# Tuning a minibinder against a Protocadherin-11 X-linked cadherin domain

The target, a cadherin domain of human Protocadherin-11 X-linked: NPVNDTVVLSENIPLNTKIALITVTDKDADHNGRVTCFTDHEIPFRLRPVFSNQFLLETAAYLDYESTKEYAIKLLAADAGKPPLNQSAMLFIKVKDENDNAPVF

The starting 78-residue minibinder: SEPRRLIDRMARELKKLSAKEQREVVADAARDQGLAWVFIGPKGLFSDRKIRSFLEVVYYVNASSLRVGSKIFRIPPQ

Folding the sequences together gives this model.
Amino acid sequence: NPVNDTVVLSENIPLNTKIALITVTDKDADHNGRVTCFTDHEIPFRLRPVFSNQFLLETAAYLDYESTKEYAIKLLAADAGKPPLNQSAMLFIKVKDENDNAPVF
Amino acid sequence: SEPRRLIDRMARELKKLSAKEQREVVADAARDQGLAWVFIGPKGLFSDRKIRSFLEVVYYVNASSLRVGSKIFRIPPQ
Repeated sequence: NPVNDTVVLSENIPLNTKIALITVTDKDADHNGRVTCFTDHEIPFRLRPVFSNQFLLETAAYLDYESTKEYAIKLLAADAGKPPLNQSAMLFIKVKDENDNAPVF
Repeated sequence: SEPRRLIDRMARELKKLSAKEQREVVADAARDQGLAWVFIGPKGLFSDRKIRSFLEVVYYVNASSLRVGSKIFRIPPQ
């Protein structure tokens, strides 16, 4: 079952690049259809709502392998009328050290 | 409308799949767009609302087609 929870990104990735689609699922019928999604700390990515339970994770700042090689991102979701944070998932991002040395001829 | 009819057809085919197969359709669609796909919450069968929300995302990301089981659906451009 290929649910992708580890992502490898080039440190040269442009701003506003779509990284992941986040879908919030629920056993019960939709709780009025509106869900929020957020992270537990600041990261150089942003979550942008697309539809009521769908969010895009995008780059929001340039990455730097030397500064941060990995991100362990806790994605938190809440629905209307249920303020406790009782749904989460982890997304792991590795930053790839870009080697822009001249090619070996 | 024609897009609603296509979404209804894709939704019917998705409902026929197991929970694992439904997630594979989503993962394959995301990979075709260069995206990871992360689910928050239980990993059971997709509800009708979840199926339709996914299909709306397929349109949003300008996918040209979607494979659902053995069927391939062509998606007209937005």

The site centres on target residues Ile19 to Thr25, which pair backbone to backbone with the binder's strand at positions 36 to 40. Alongside, the binder's third helix lies against target Phe51 and Gln54.

All structures and binding effects here are computed, not measured, and may be mistaken. Every mutation is in the binder, and each mutant is compared with its parent, the best design so far.

## 1. Glu56Trp

Glu56, in the third helix, rests against target Phe51. How would you characterise the effect of Glu56Trp?

Predicted binding is essentially unchanged, so the parent stays. Tryptophan also meets Phe51 but finds no new partner, while binder Tyr60 loses its hydrogen bond to target Arg48.

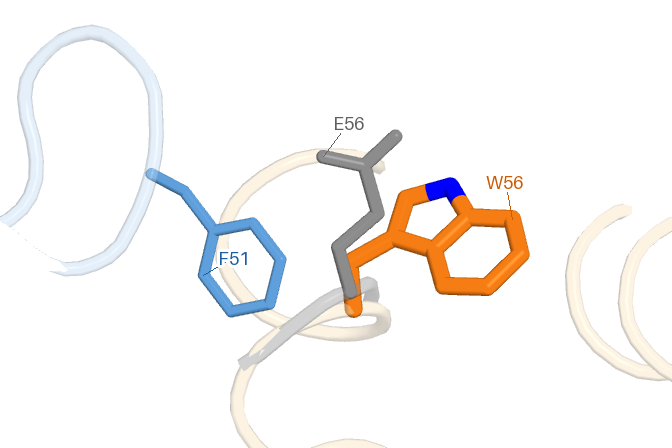
Glu56Trp beside target Phe51, with the old side chain gray, the new one orange and target residues blue. Throughout, dashed lines are the polar contacts of just the one model drawn; the description keeps to bonds found in a majority of the models.

## 2. Arg23Gln

Arg23, in the second helix, has no lasting target contact. What happens if I introduce Arg23Gln?

Modelled binding stays put, and arginine remains. Glutamine makes no steady contact either, which probably explains the tolerance, although binder Ile40 loses one hydrogen bond to target Thr25.

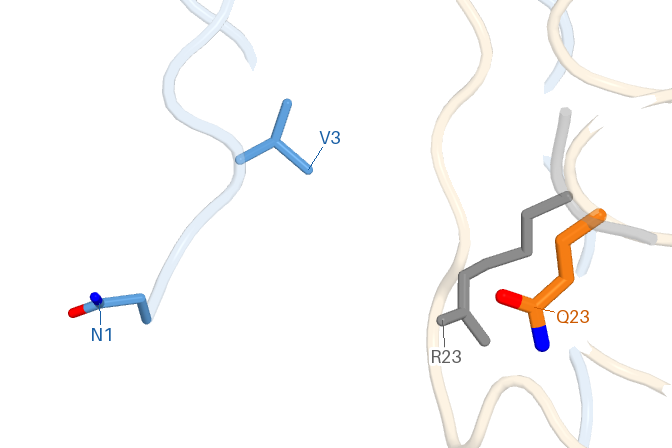
Arg23Gln with target Asn1 and Val3.

## 3. Glu56Ile

Glu56Ile again replaces the glutamate touching target Phe51. In your opinion, does this mutant bind more strongly or more poorly?

It is predicted to bind far more poorly and is dropped. No reliable bound arrangement emerges. Since tryptophan is tolerated, the trouble may be isoleucine's β-branched shape within a helix rather than the lost charge.

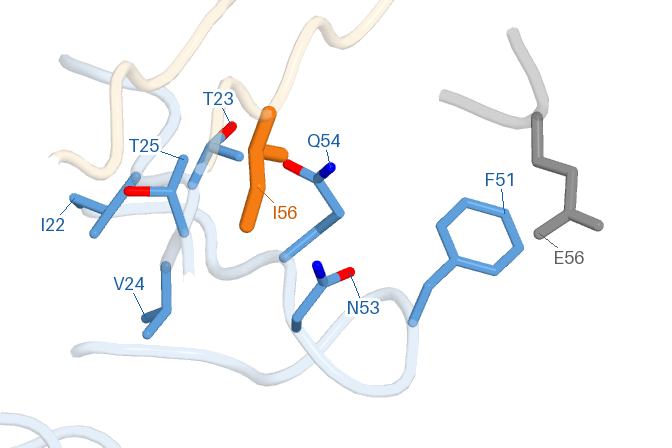
Glu56Ile laid onto the parent's pose, with target residues including Phe51, Asn53 and Gln54.

## 4. Val38His

Val38, mid-strand, pairs with the backbone of target Leu21 and Thr23 and touches target Leu75. How does Val38His change affinity?

It lowers predicted affinity, so valine stays. Histidine keeps the pairing and hydrogen-bonds to the backbone of target Met90, but loses Leu75. A polar ring probably suits this hydrophobic spot less well.

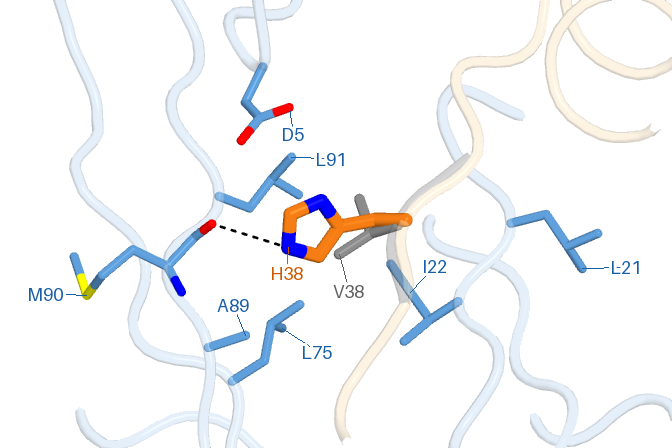
Val38His among target Leu75, Met90 and Leu91.

## 5. Val61Leu

Val61, in the third helix, has no steady target partner. Would Val61Leu be a gain or a loss?

A predicted gain, and this mutant becomes the parent. Leucine reaches target Lys18, and binder Pro42 settles against target Thr25. Leucine's length and shape may fit the hydrocarbon portion of the lysine.

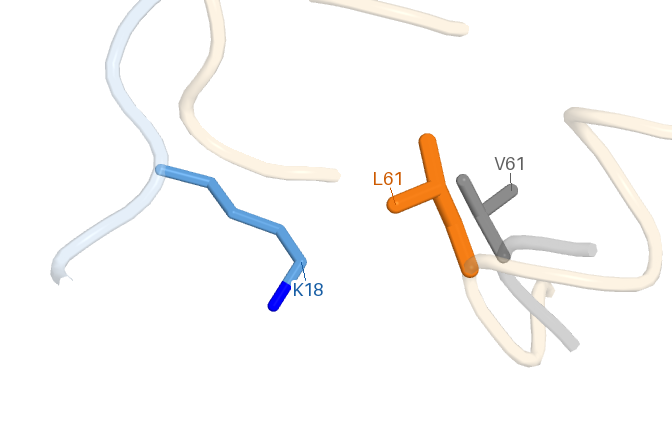
Val61Leu beside target Lys18.

## 6. Ser53Gln

Ser53, in the third helix, only grazes target Phe51 and Gln54. What is the outcome of Ser53Gln?

Computed binding is about the same, and serine is retained. Glutamine leans on target Ser52 and the binder strand picks up target Ile22 and Ala89, apparently to little benefit.

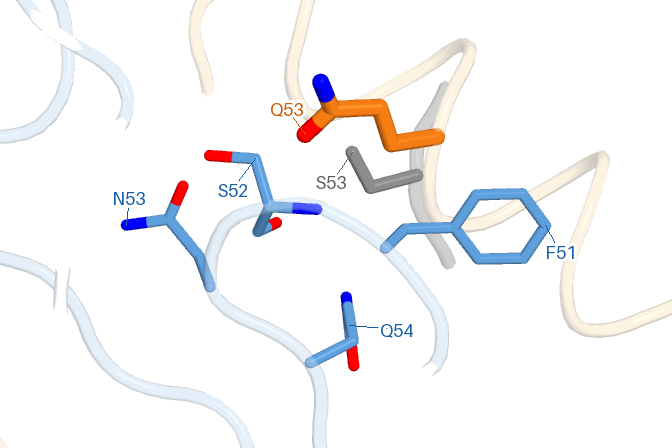
Ser53Gln with target Phe51, Ser52, Asn53 and Gln54.

## 7. Ala36Ile

Ala36, in the strand, pairs with target Ile19 and Leu21 and touches target Ala20. Suppose I introduce Ala36Ile: what happens to binding?

It is expected to hold level, so the parent stands. Isoleucine preserves those contacts and adds target Val7 and Leu91. There seems to be room for a larger hydrophobic group, but no clear reward.

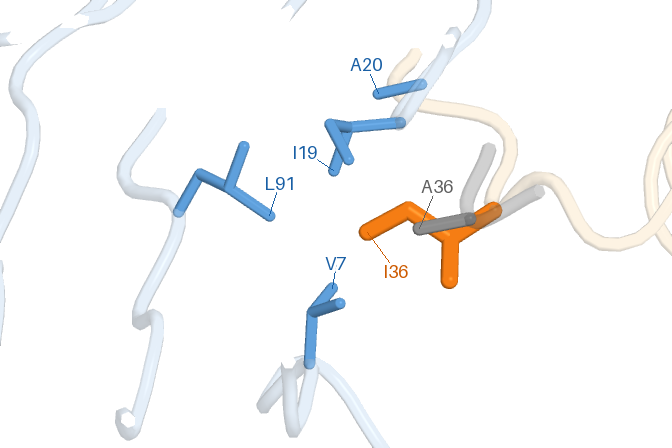
Ala36Ile among target Val7, Ile19, Ala20 and Leu91.

## 8. Val38Tyr and Ile40Gln

Both positions pair with the target strand. Val38 also touches target Leu75, while Ile40 nestles among target Ile22, Val24, Leu75, Ala77, Gln87 and Ser88. How would you rate Val38Tyr with Ile40Gln against the parent?

Predicted binding is far weaker, with no trustworthy complex, and both mutations are discarded. Added bulk at 38 and polarity at 40 could each disturb the hydrophobic packing, but this mutant cannot separate them.

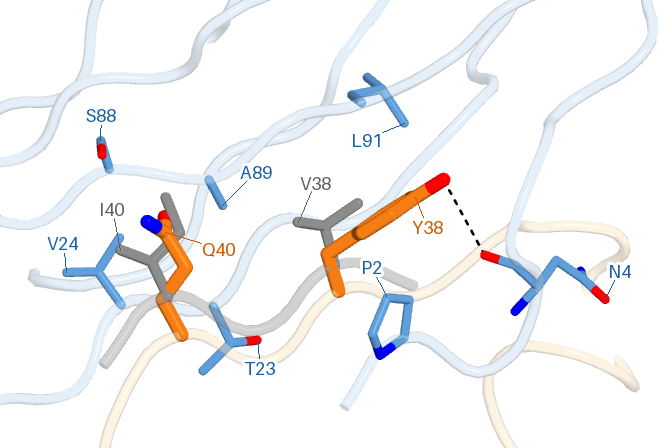
Val38Tyr and Ile40Gln with target residues including Thr23, Val24, Ala89 and Leu91.

## 9. Val26Phe

Val26, in the second helix, makes no sustained contact with the target. What does Val26Phe do to affinity?

It greatly raises computed affinity and is carried forward. Phenylalanine makes no steady target contact here either, so the effect is presumably indirect, perhaps through the binder's own packing. Elsewhere, binder Ile40 gains target Ala89, binder Phe46 gains target Thr25, and binder Pro42 shifts from target Thr25 to Asp26. Binder Phe39 loses target Thr23.

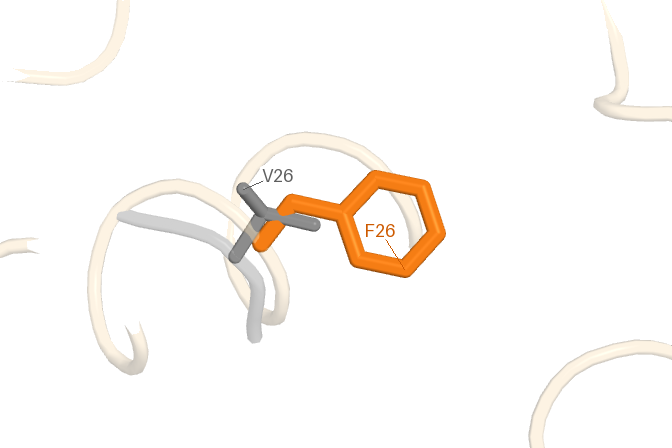
Val26Phe, with no target residue near enough to draw.

## 10. Arg49His

Arg49, in the third helix, brushes target His31 and Asn32. Is Arg49His a gain or a loss?

Neither, by prediction, and it is not kept. Histidine sits against Asn32 and hydrogen-bonds to target Ser52. Such polar loop contacts may do little more than replace interactions with water.

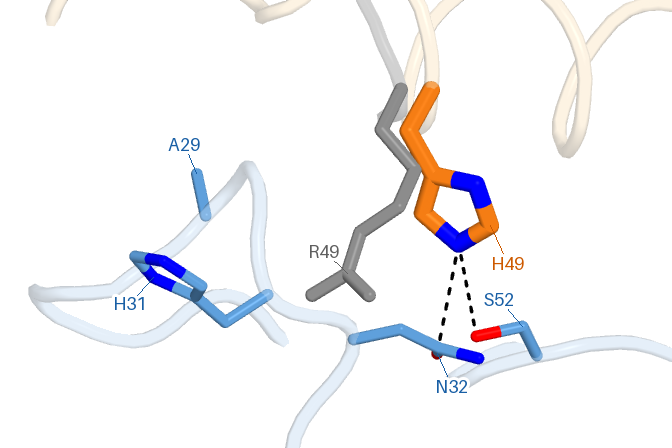
Arg49His near target Ala29, His31, Asn32 and Ser52.

## 11. Val38Tyr

In the current parent, the strand's Val38 lies against target Ile22, Leu75 and Leu91. How would you describe the effect of Val38Tyr alone?

Modelled binding is impaired, so valine stays. Tyrosine keeps the backbone pairing and Leu91, reaches target Asn4, Val7 and Ala20, and hydrogen-bonds to the backbone of target Asp5. However, it gives up Ile22 and Leu75. As with histidine, the ring seems unable to sit where valine fits.

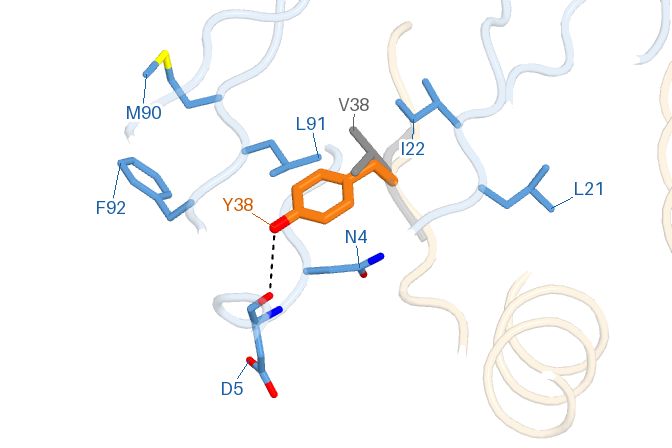
Val38Tyr with target residues including Asn4, Asp5, Ile22 and Leu91.

## 12. Pro42Ser and Val57Thr

Pro42, in a loop, touches target Asp26 and Lys27. Val57, in the third helix, meets target Leu21, Phe51 and Gln54. What happens if I combine Pro42Ser and Val57Thr?

Predicted binding hardly moves, and neither is adopted. Serine trades proline's packing for a backbone hydrogen bond to target Thr25. Threonine keeps valine's partners, probably because their shapes are alike.

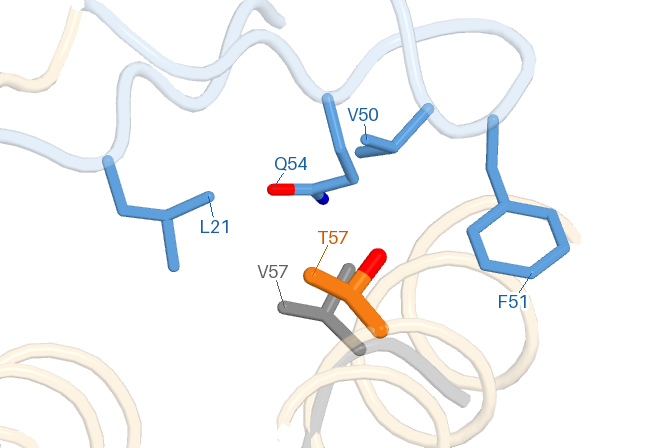
Val57Thr among target Leu21, Val50, Phe51 and Gln54.

## 13. Leu61Met

Leu61, in the third helix, rests on target Lys18. In your view, does the Leu61Met mutant bind better or worse than its parent?

It is predicted to bind worse, so leucine remains. Methionine still touches Lys18, leaving the decline unexplained by contacts. Its more flexible chain may cost more to hold in place.

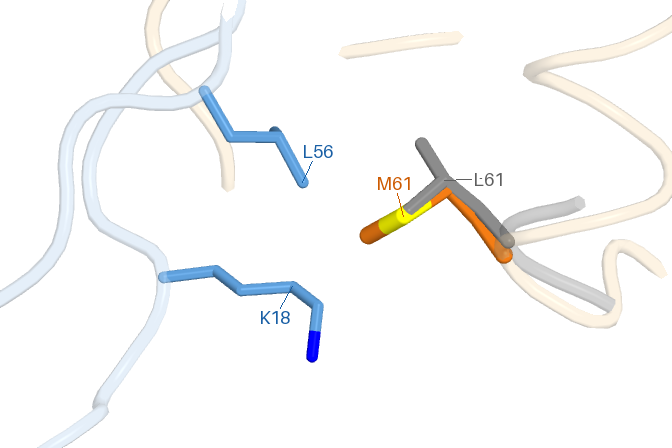
Leu61Met beside target Lys18 and Leu56.

## 14. Arg23Thr and Gly41Ser

Arg23 sits off the interface in the second helix, while Gly41, just past the strand, skims target Thr25 and Gln87. How do Arg23Thr and Gly41Ser together change affinity?

They sharply lower predicted affinity and are left behind. Binder Thr23 finds no steady partner, and Ser41 presses against target Thr25. The loop may need glycine's backbone freedom, or threonine may unsettle the helix. Neither mutation is tested alone.

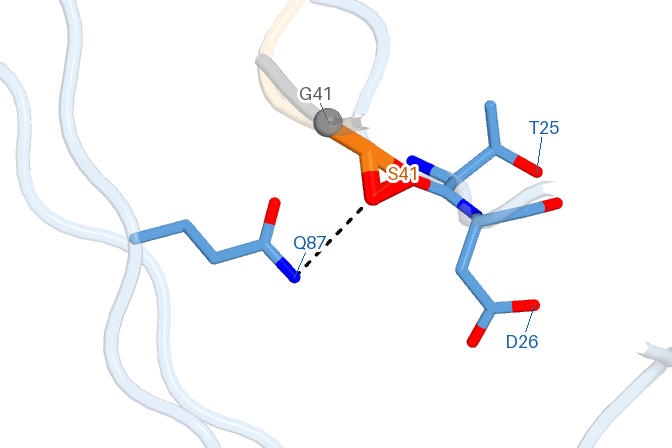
Gly41Ser with target Thr25, Asp26 and Gln87.

## 15. Leu35Phe and Leu61Val

Leu35, just before the strand, touches target Lys18, Ile19 and Ala20, and binder Leu61 shares Lys18. Would Leu35Phe with Leu61Val be a gain or a loss?

A computed loss, so both leucines stay. Phenylalanine adds target Leu21, but valine lets go of Lys18 and binder Val38 loses target Leu75. Undoing the earlier gain at 61 could account for this, leaving phenylalanine's own effect uncertain.

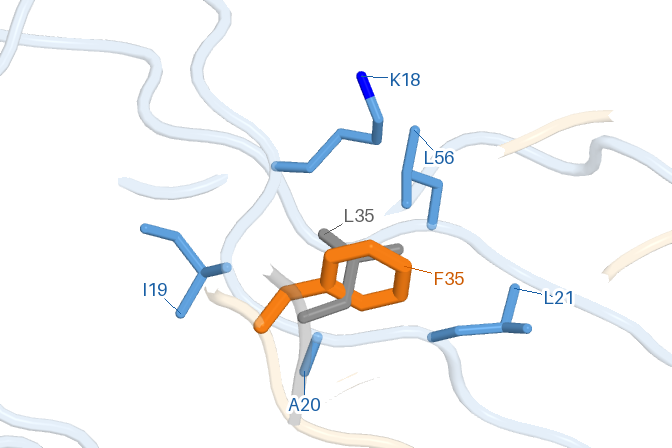
Leu35Phe with target Lys18, Ile19, Ala20, Leu21 and Leu56.

## 16. Phe39Glu and Lys50Val

Phe39, in the strand, touches target Thr25. Lys50, in the third helix, touches target Thr25 and Asn53. What is the outcome of Phe39Glu with Lys50Val?

Predicted binding improves, and both mutations are kept. The new residues retain those contacts, and Val50 adds a backbone hydrogen bond to target Gln54. Hydrogen bonds also form from the backbones of binder Ile40 and Pro42 to target Thr25, and from binder Ser47 to target Asp26. The pair may seat the binder better against this polar loop, though neither earns the credit alone.

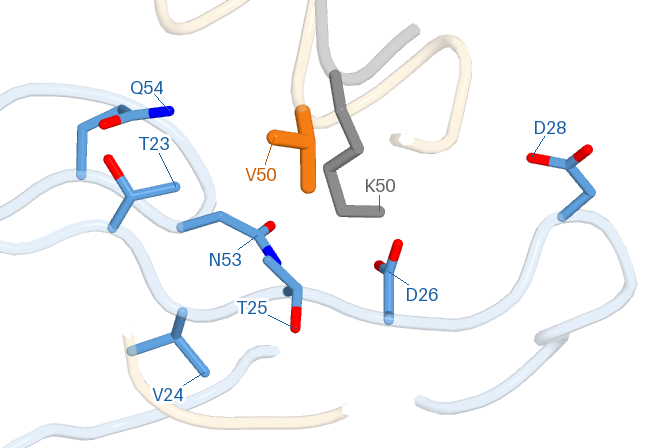
Lys50Val with target residues including Thr25, Asp26, Asn53 and Gln54.

## 17. Ile40Leu

Ile40, in the strand, contacts target Ile22, Leu75, Ala77, Gln87 and Ser88. If I introduce Ile40Leu, what happens to binding?

Modelled binding stays about level, and isoleucine is retained. Leucine preserves the backbone hydrogen bonds and exchanges target Ile22 and Gln87 for Leu76 and Ala89. This patch appears to accept either aliphatic shape.

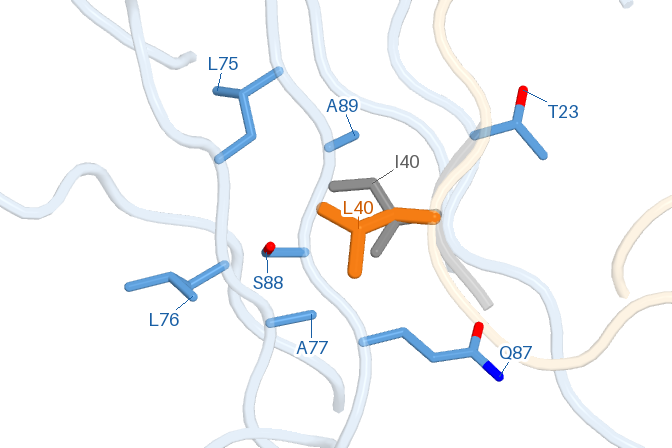
Ile40Leu with target residues including Leu75, Leu76, Ala77 and Ala89.

## What does this target want from a binder?

The best design overall carries Val26Phe, Phe39Glu, Lys50Val and Val61Leu: SEPRRLIDRMARELKKLSAKEQREVFADAARDQGLAWVEIGPKGLFSDRVIRSFLEVVYYLNASSLRVGSKIFRIPPQ

It is predicted to bind far better than the start, with a confidently modelled interface in which binder Phe26 now touches target Thr23.

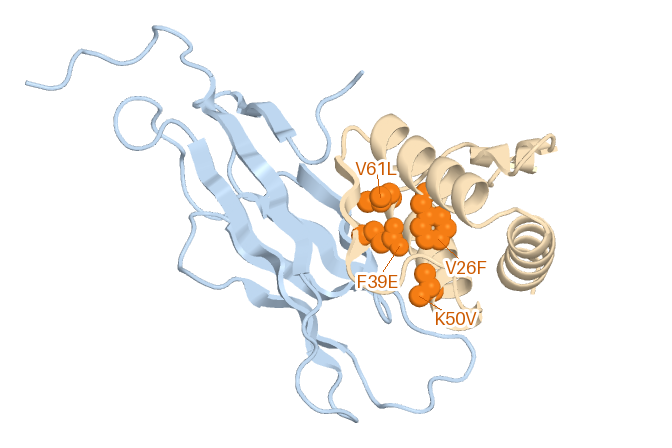
The final complex, with the target pale blue, the binder pale orange and the side chains that differ from the start as orange spheres.

The predictions favor a binder strand at positions 36 to 40, paired along target Ile19 to Thr25 and presenting aliphatic side chains to the patch around target Leu75. That means compact valine at 38 and isoleucine or leucine at 40, while 36 accepts alanine or isoleucine.

The third helix supplies the rest of the main interface, with binder Val57 and Tyr60 against target Phe51. Leucine at 61, beside target Lys18, is preferred to valine or methionine. The predictions also favor phenylalanine at 26, and Glu39 together with Val50 near target Thr25.

They argue against polar rings at 38, isoleucine at 56, and the combinations Val38Tyr with Ile40Gln and Arg23Thr with Gly41Ser. Extra contacts at 36, 49 and 53 bring no clear predicted benefit, so a side chain's fit appears to matter more than how much of the target it touches.